# Side-chain substitutions in a minibinder against an archaeal histidine kinase

A loop phenylalanine stood out in the mostly helical binding site of the target, an archaeal histidine kinase or one domain of it. The starting design, a 66-residue minibinder, met this ring with its first two helices and reached another part of the site with its third.

Target sequence: MLVKDVMVKEVVTLKPEDTIREASKKFAENNISGAPVVNNEKNVVGILSEADILKMLEVRYTRGGVVFLPTPFDLIEIPFMEAVREAEIYKGAKDMLKDIGSAPVSDVMKKRVVTIKSDRSIEDAAGLMVSKKVNRLPVVENNKLVGIITRGDIIRALTKKEEKA

Starting binder: MDPELVAAAALEFAIFAALDARRRGDEARRRYLRQFERLMERHRHEFASEGDYRAVLHLGRAFFNQ

In silico complex, binder last:
Amino acid sequence: MLVKDVMVKEVVTLKPEDTIREASKKFAENNISGAPVVNNEKNVVGILSEADILKMLEVRYTRGGVVFLPTPFDLIEIPFMEAVREAEIYKGAKDMLKDIGSAPVSDVMKKRVVTIKSDRSIEDAAGLMVSKKVNRLPVVENNKLVGIITRGDIIRALTKKEEKA
Amino acid sequence: MDPELVAAAALEFAIFAALDARRRGDEARRRYLRQFERLMERHRHEFASEGDYRAVLHLGRAFFNQ
């Protein structure tokens, strides 16, 4: 089974100048966790994943100041928004989210992109995902993006083949 | 309420609840995720747009899957 037999050909992409807020909306709308970043010439210049955004958010929220929530979280029956309204730290969290959301994709994306050709096996794709520690590979032919393949795509293809057997 | 504050508070809950769940195990993780989802649904109308709501829900869920 080849990459071209499994890959998604209608690829959701981002531009380097898109904002993180726009990228997050696009991920949610398309139910995806990452996308290649392409320039005006349709060349792949990066890749952005939800994990990249989550890491930035986690670091910013945990380093950006004291966030006071009731702990343990088993007590979340207390109205969350009533507890939040009075805390000045949520003003800082709002400002931080706005700053993060306004940042361009180019500031957060991985610029060294691991890619694969469409005529390679899905086993080769899976091996590359493991060795390079990535969950998705843009599929490139003649410097052009022609598809994307994810770990999920490979798993679904193998599960579907096993069901037919 | 300010829609940007709603979004920030929701993400903050997801981040810190997911971090706490990593220390406590899968039962806590599933319980906190359900609490996050109920909180999101309760405040859905307070987000700036449906797109913003879905983005925060999608991203918040991802914290619990790490």
């Amino acid at each position: 089974m080849l990459v071209k037999d499994v890959m998604v050909k209608e690829v959701v992409t981002l531009k380097p100048e898109d904002t993180i807020r726009e990228a997050s909306k696009k991920f949610a709308e398309n139910n995806i966790s990452g996308a290649p970043v392409v320039n005006n010439e349709k060349n792949v210049v990066g890749i952005l994943s939800e994990a990249d955004i989550l890491k930035m958010l986690e670091v910013r929220y945990t380093r950006g100041g004291v966030v006071f929530l009731p702990t343990p979280f088993d007590l979340i029956e207390i109205p969350f928004m009533e507890a939040v309204r009075e805390a000045e730290i949520y003003k800082g969290a709002k400002d931080m989210l706005k700053d993060i959301g306004s940042a361009p994709v180019s500031d957060v994306m991985k610029k060294r992109v691991v890619t694969i050709k469409s005529d390679r096996s899905i086993e080769d794709a899976a091996g590359l995902m493991v060795s390079k520690k990535v969950n998705r590979l843009p599929v490139v032919e003649n410097n052009k993006l022609v598809g994307i393949i994810t770990r999920g795509d490979i798993i679904r293809a193998l599960t579907k083949k096993e069901e037919k057997a | 309420m300010d829609p940007e504050l709603v979004a920030a508070a929701a993400l903050e809950f997801a981040i810190f609840a997911a971090l706490d769940a990593r220390r406590r195990g899968d039962e806590a993780r599933r319980r906190y995720l359900r609490q996050f989802e109920r909180l999101m649904e309760r405040h859905r109308h307070e987000f700036a747009s449906e797109g913003d709501y879905r983005a925060v829900l999608h991203l918040g869920r991802a914290f619990f899957n790490q």

Each step altered the parent sequence, meaning the best design up to that point. All structures and binding effects came from computation, and none was measured.

## Helix 3 and the middle of helix 1

Step 1 changed binder Phe16 to Tyr and Leu59 to Asn, and predicted binding was far weaker than that of the parent sequence. Phe16 had rested against target Tyr61 and Thr62, and Leu59 against target Glu50, Ile53, Leu54 and Leu57. A polar amide plausibly suited that largely hydrophobic patch poorly, but the variant could not be placed reliably, and neither substitution was tested alone.

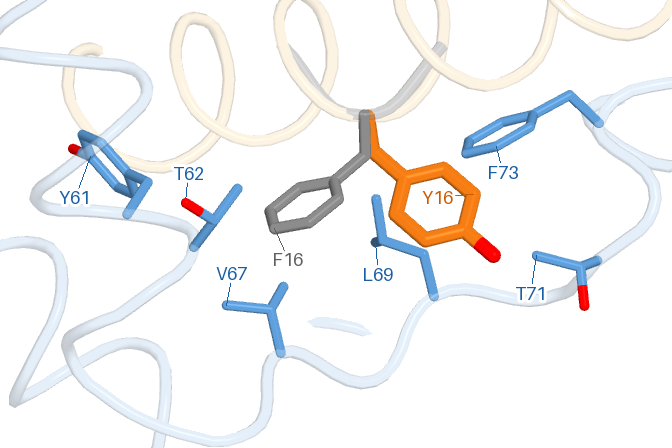
Phe16 to Tyr, overlaid on the earlier pose near target Tyr61 and Thr62, with the old side chain gray, the new one orange and target residues blue. Only one of the repeated predictions is pictured each time, with dashes for its possible hydrogen bonds; the text counts only contacts that most of the models share.

In step 2, the Leu59 to Met variant seemed in the model to bind less strongly than the parent sequence. Methionine kept target Glu50, Ile53 and Leu54 but lost Leu57, while binder Leu39 gained contact with target Glu77. The flexible, unbranched chain may have filled the patch less snugly.

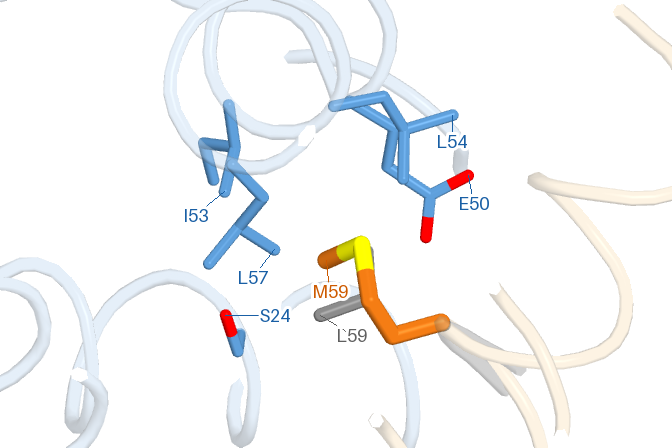
Leu59 to Met beside target Glu50, Ile53, Leu54 and Leu57.

Step 3 changed Leu59 to Phe, and affinity was estimated to be lower. The ring reached target Ser24 but also gave up Leu57, and binder Met1 lost target Met81. Hydrophobicity alone therefore appeared insufficient at position 59, where leucine's shape probably mattered too.

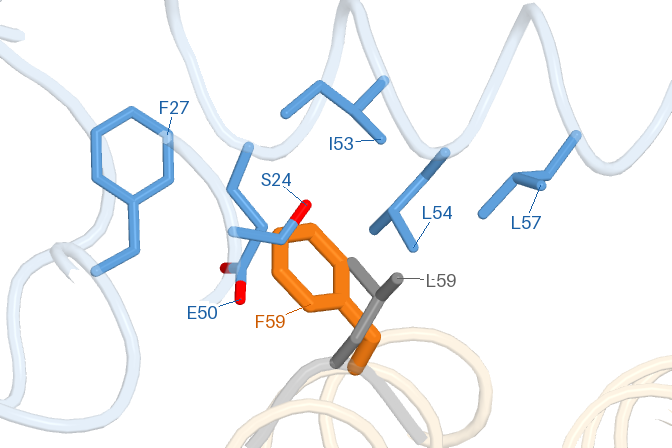
Leu59 to Phe among target Ser24, Ile53, Leu54 and Leu57.

## The amino-terminal region and neighboring helices

Step 4 combined Glu4 to Pro with Leu39 to Ala, and computed binding was weaker. Glu4 had lain against target Lys94, and Leu39 against target Phe80. No dependable complex emerged. Proline may have altered the start of helix 1, or alanine may have left the target's ring less covered.

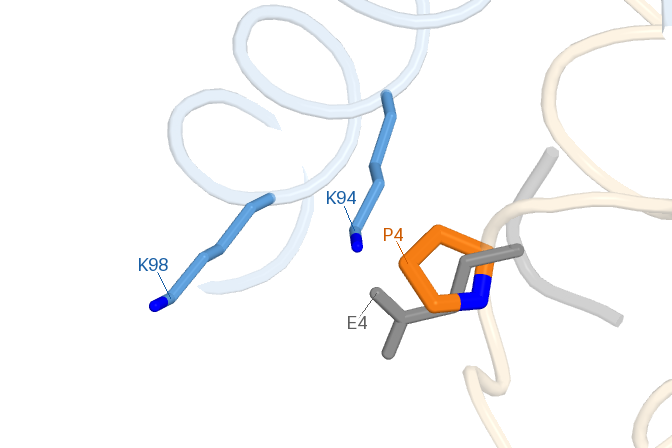
Glu4 to Pro near target Lys94 and Lys98.

With Gly51 to Pro and Ala55 to Ser, the step 5 variant was predicted to bind less strongly. Position 51 lost its marginal contact with target Lys25, while Ser55 stayed against that lysine and hydrogen-bonded to target Ser24. Binder Met1 and Ala62 parted from target Met81 and Leu54, respectively. A new hydrogen bond often gains little because it replaces bonds to water, although the effects of serine and proline could not be separated here.

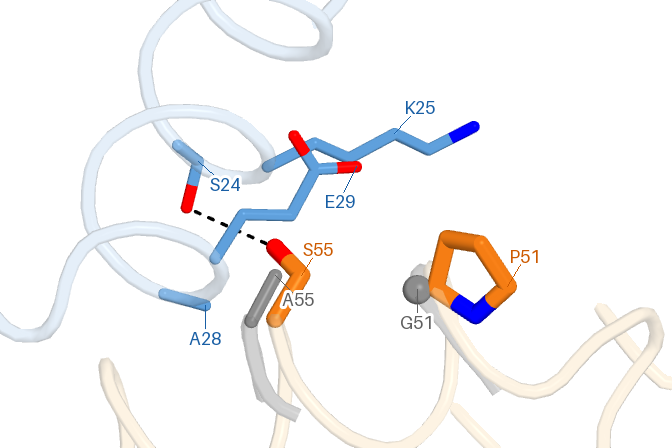
Ala55 to Ser and Gly51 to Pro near target Ser24 and Lys25.

Step 6 changed Asp2 to Ala and Ala7 to Gly, and estimated affinity was far lower. Asp2 had formed a salt bridge with target Lys94, whereas Ala7 had only grazed target Leu97. The variant's position on the target was uncertain. Loss of the charge pair and glycine's tendency to loosen helices were both plausible causes.

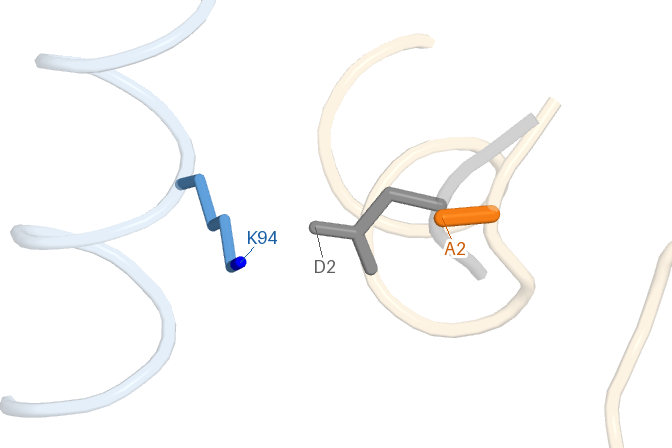
Asp2 to Ala beside target Lys94.

## The face of helix 1

Step 7 paired Ala9 to Leu with Asp20 to Leu, and modelled binding was weaker than that of the parent sequence, still the starting design. Ala9 had fitted among target Phe80, Met81 and Val84, and Asp20 had touched target Phe73. Leucine may have crowded the space at position 9, but no trustworthy structure showed which substitution was responsible.

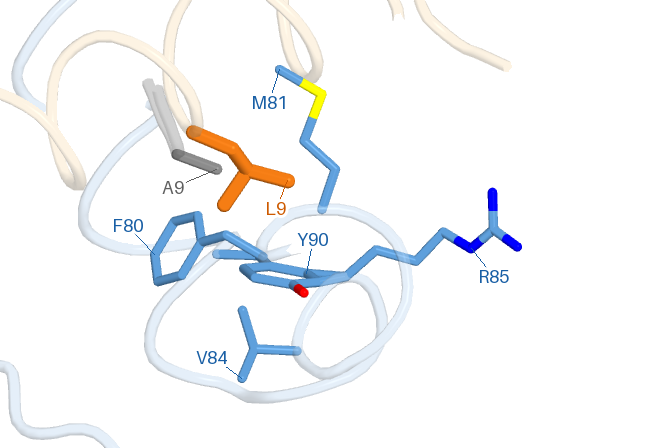
Ala9 to Leu among target Phe80, Met81 and Val84.

In step 8, the Leu19 to Arg variant seemed in the model to bind more strongly. Leucine had only brushed target Glu58 and Thr62, whereas arginine formed a salt bridge with Glu58. Elsewhere, binder Ala8 gained a backbone hydrogen bond to target Tyr61, and binder Glu46 a salt bridge with target Arg85. A long, positive side chain probably suited this polar spot better, and Arg19 was carried forward.

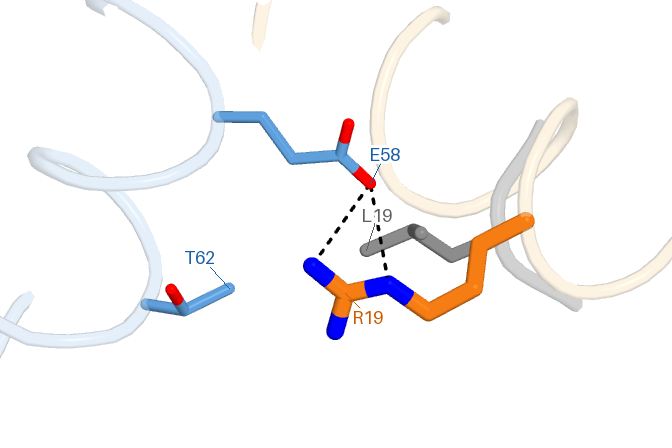
Leu19 to Arg beside target Glu58 and Thr62.

Step 9 changed Asp20 to Glu, and affinity was estimated to be close to that of the new parent sequence. The longer acid no longer stayed against target Phe73, suggesting that this contact contributed little. Asp20 was retained.

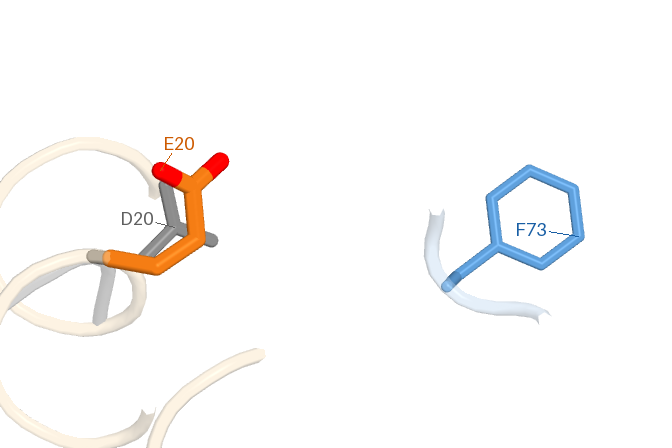
Asp20 to Glu near target Phe73.

Step 10 introduced Leu5 to Lys and Arg22 to Tyr, and predicted binding was far weaker. Leu5 had nestled among target Val84, Tyr90 and Lys94, and Arg22 had paired with target Glu58. No reliable binding mode was found. Placing a positive charge in a partly hydrophobic site beside a lysine could have been costly, as could removing the salt bridge.

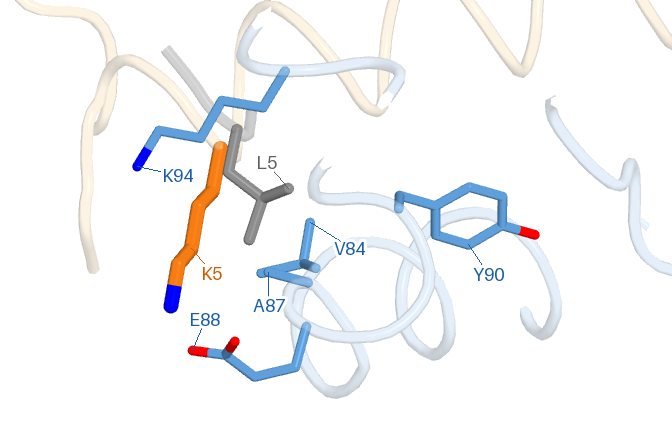
Leu5 to Lys among target Val84, Tyr90 and Lys94.

## The charged edges

In step 11, the Ser49 to Asn variant was expected to bind about as strongly as the parent sequence. Either small polar residue in this binder loop made only glancing contact with target Lys25, consistent with a minor role. Ser49 stayed.

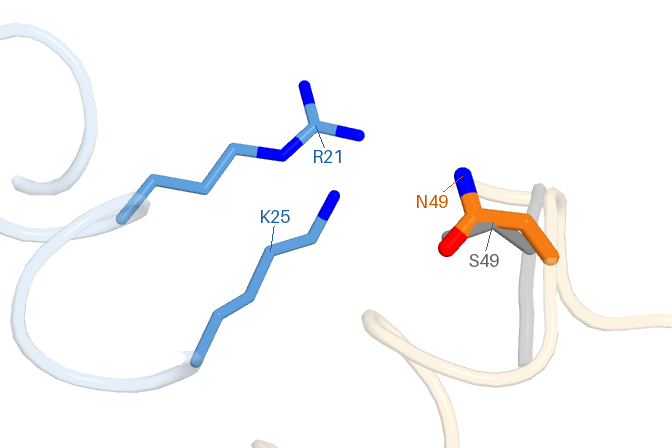
Ser49 to Asn near target Arg21 and Lys25.

Step 12 changed Arg38 to Glu, and estimated affinity remained close to that of the parent sequence. The charge reversal removed a salt bridge with target Glu77 and left no lasting contact in its place. That bridge apparently added little, as is common for charge pairs exposed to water. The substitution was not adopted.

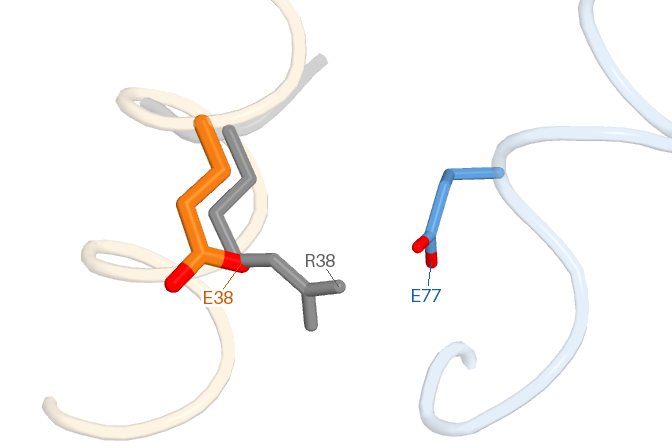
Arg38 to Glu beside target Glu77.

Step 13 changed Glu4 to Lys, and computed binding was far weaker. The side chain left target Lys94 and merely skimmed Leu97. Binder Leu5, Ala8 and Ala9 lost target Tyr90, Ala93 and Met81, respectively, while binder Ala10 and His43 met target Phe80. Repulsion from target Lys94 and nearby Lys98 may have shifted helix 1.

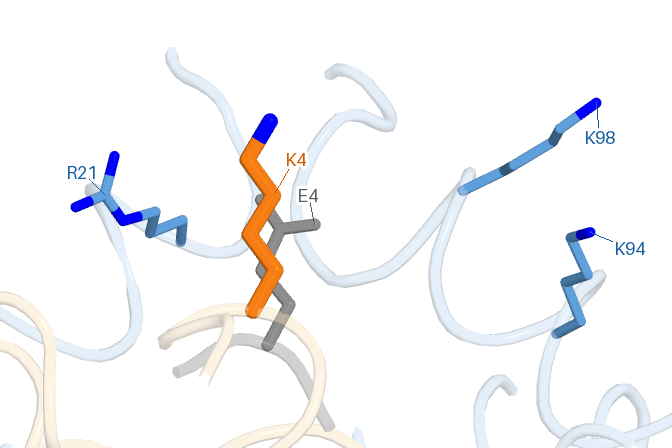
Glu4 to Lys with target Arg21, Lys94 and Lys98.

With Glu4 to Val and Phe63 to Leu, the step 14 variant seemed in the model to bind more strongly. Val4 kept the contact with target Lys94, perhaps favoring its hydrocarbon stem, while Leu63 retained target Leu54 but not Leu57. Binder Asp52 gained packing against target Lys25. However, binder Arg19 lost its salt bridge, and binder His58 its hydrogen bond to the backbone of target Ile32, so the contacts did not readily explain the gain. Both substitutions entered the parent sequence.

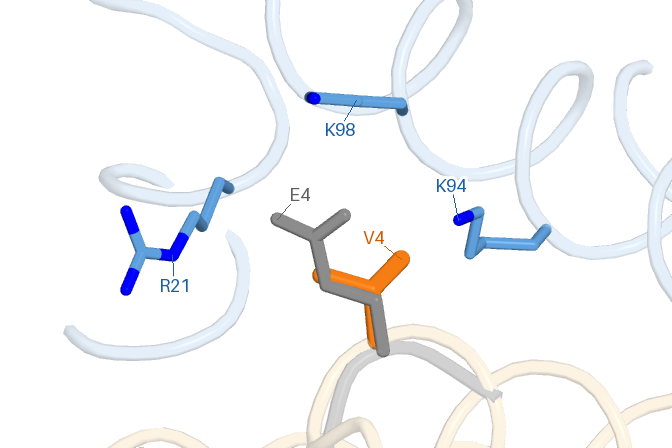
Glu4 to Val with target Arg21, Lys94 and Lys98.

## The target's loops

Step 15 combined Ala17 to Gly with His58 to Arg, and affinity was estimated to be lower. Arg58 formed a salt bridge with target Glu50 and a hydrogen bond to the backbone of target Ile32, but lacked histidine's contact with target Phe27. Binder positions 16 and 17 both lost target Phe73, and binder Phe13 lost target Phe80. Reduced packing against these rings may have outweighed the polar gains, though neither substitution was isolated.

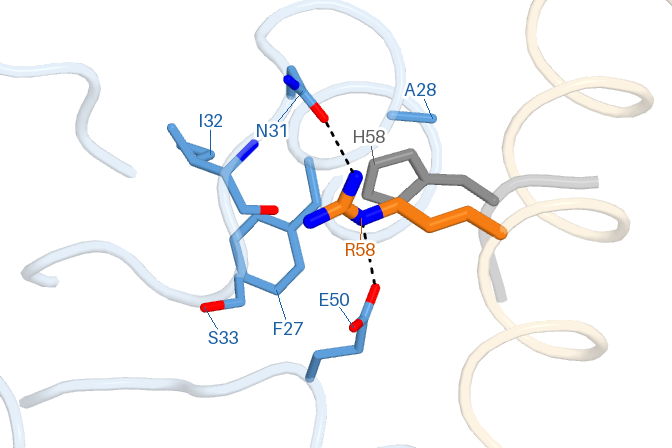
His58 to Arg among target Phe27, Asn31, Ile32 and Glu50.

Step 16 changed Phe16 to His and returned Leu63 to Phe, and predicted binding was on par with that of the parent sequence. Phe16, which by then lay against target Phe68 and Phe73, gave way to a histidine touching target Val67. Phe63 recovered target Leu57, and the Arg19 and His58 interactions lost in step 14 reappeared. These restored contacts brought no evident net benefit, and neither substitution was kept.

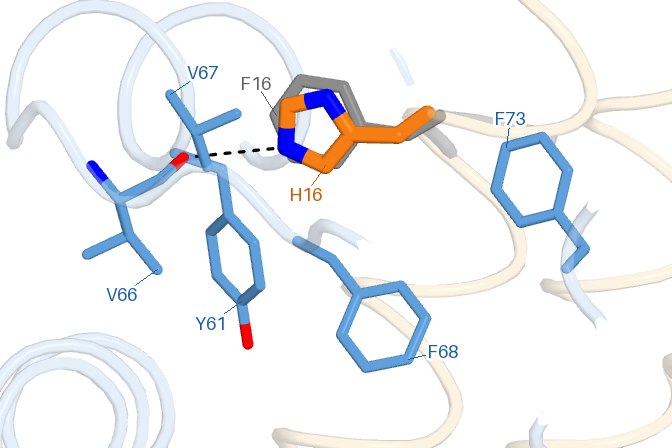
Phe16 to His near target Val67, Phe68 and Phe73.

In step 17, the variant with Phe16 to His alone seemed in the model to bind about as strongly as the parent sequence. Histidine exchanged target Phe68 and Phe73 for Val67 and Leu69, while binder Ala8 and Glu12 lost target Tyr61 and binder Arg31 lost target Asp74. The loop apparently accommodated either ring, and Phe16 stayed. Because the two His16 variants differed only at position 63 and fared alike, Val4 was the likelier source of the gain in step 14.

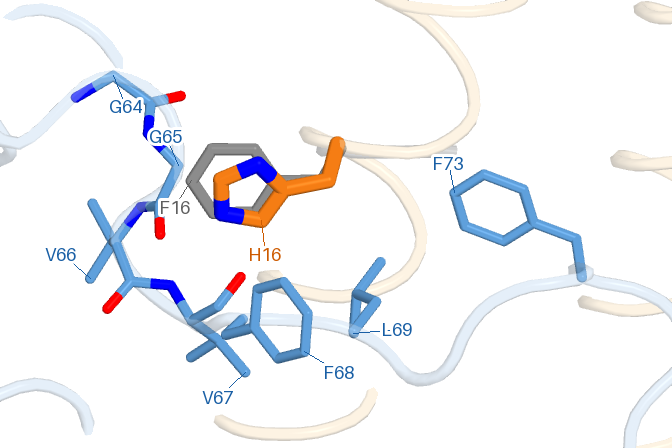
Phe16 to His with target Val67, Phe68, Leu69 and Phe73.

## The interface as a whole

The best design was that of step 14, which carried Glu4 to Val, Leu19 to Arg and Phe63 to Leu. It was predicted to bind far more strongly than the starting design, and its interface was modelled with confidence.

Final binder: MDPVLVAAAALEFAIFAARDARRRGDEARRRYLRQFERLMERHRHEFASEGDYRAVLHLGRALFNQ

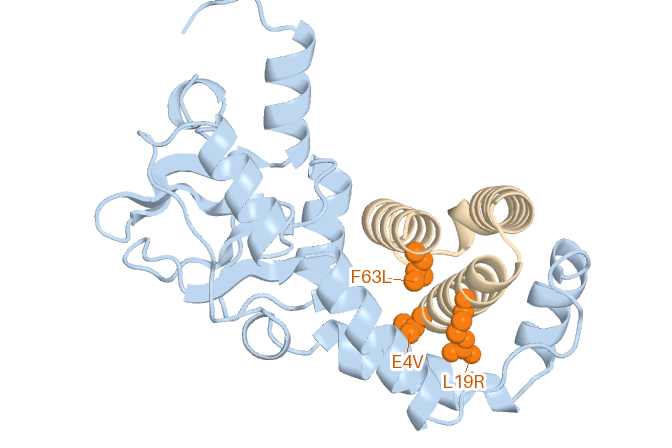
The final complex, with the target pale blue, the binder pale orange and the side chains that differ from the start as orange spheres.

The predictions favored a hydrophobic binding face bordered by compatible charges. On binder helix 1, Leu5, Ala8 and Ala9 covered the target surface around Val84, Tyr90 and Leu97, while Phe13, Phe16 and Ala17 surrounded target Phe73. Binder Leu39 met target Phe80 and Met81, and binder His58 and Leu59 engaged the region around target Glu50 and Leu54.

Single substitutions gave the clearest guidance. They favored leucine over methionine or phenylalanine at binder position 59, and arginine over leucine at position 19, near target Glu58. They strongly disfavored lysine at position 4, near target Lys94, where the best design carried valine. Paired substitutions argued more tentatively for keeping binder Asp2, Arg22 and His58, leucines at positions 5 and 39, and alanines at 7, 9, 17 and 55. Every variant that introduced glycine or proline into a helix had weaker predicted binding, though always alongside another substitution. Histidine at 16, glutamate at 20 or 38, asparagine at 49 and either leucine or phenylalanine at 63 were tolerated. Overall, the predictions favored preserving closely fitted hydrophobic contacts over trading them for additional hydrogen bonds or salt bridges.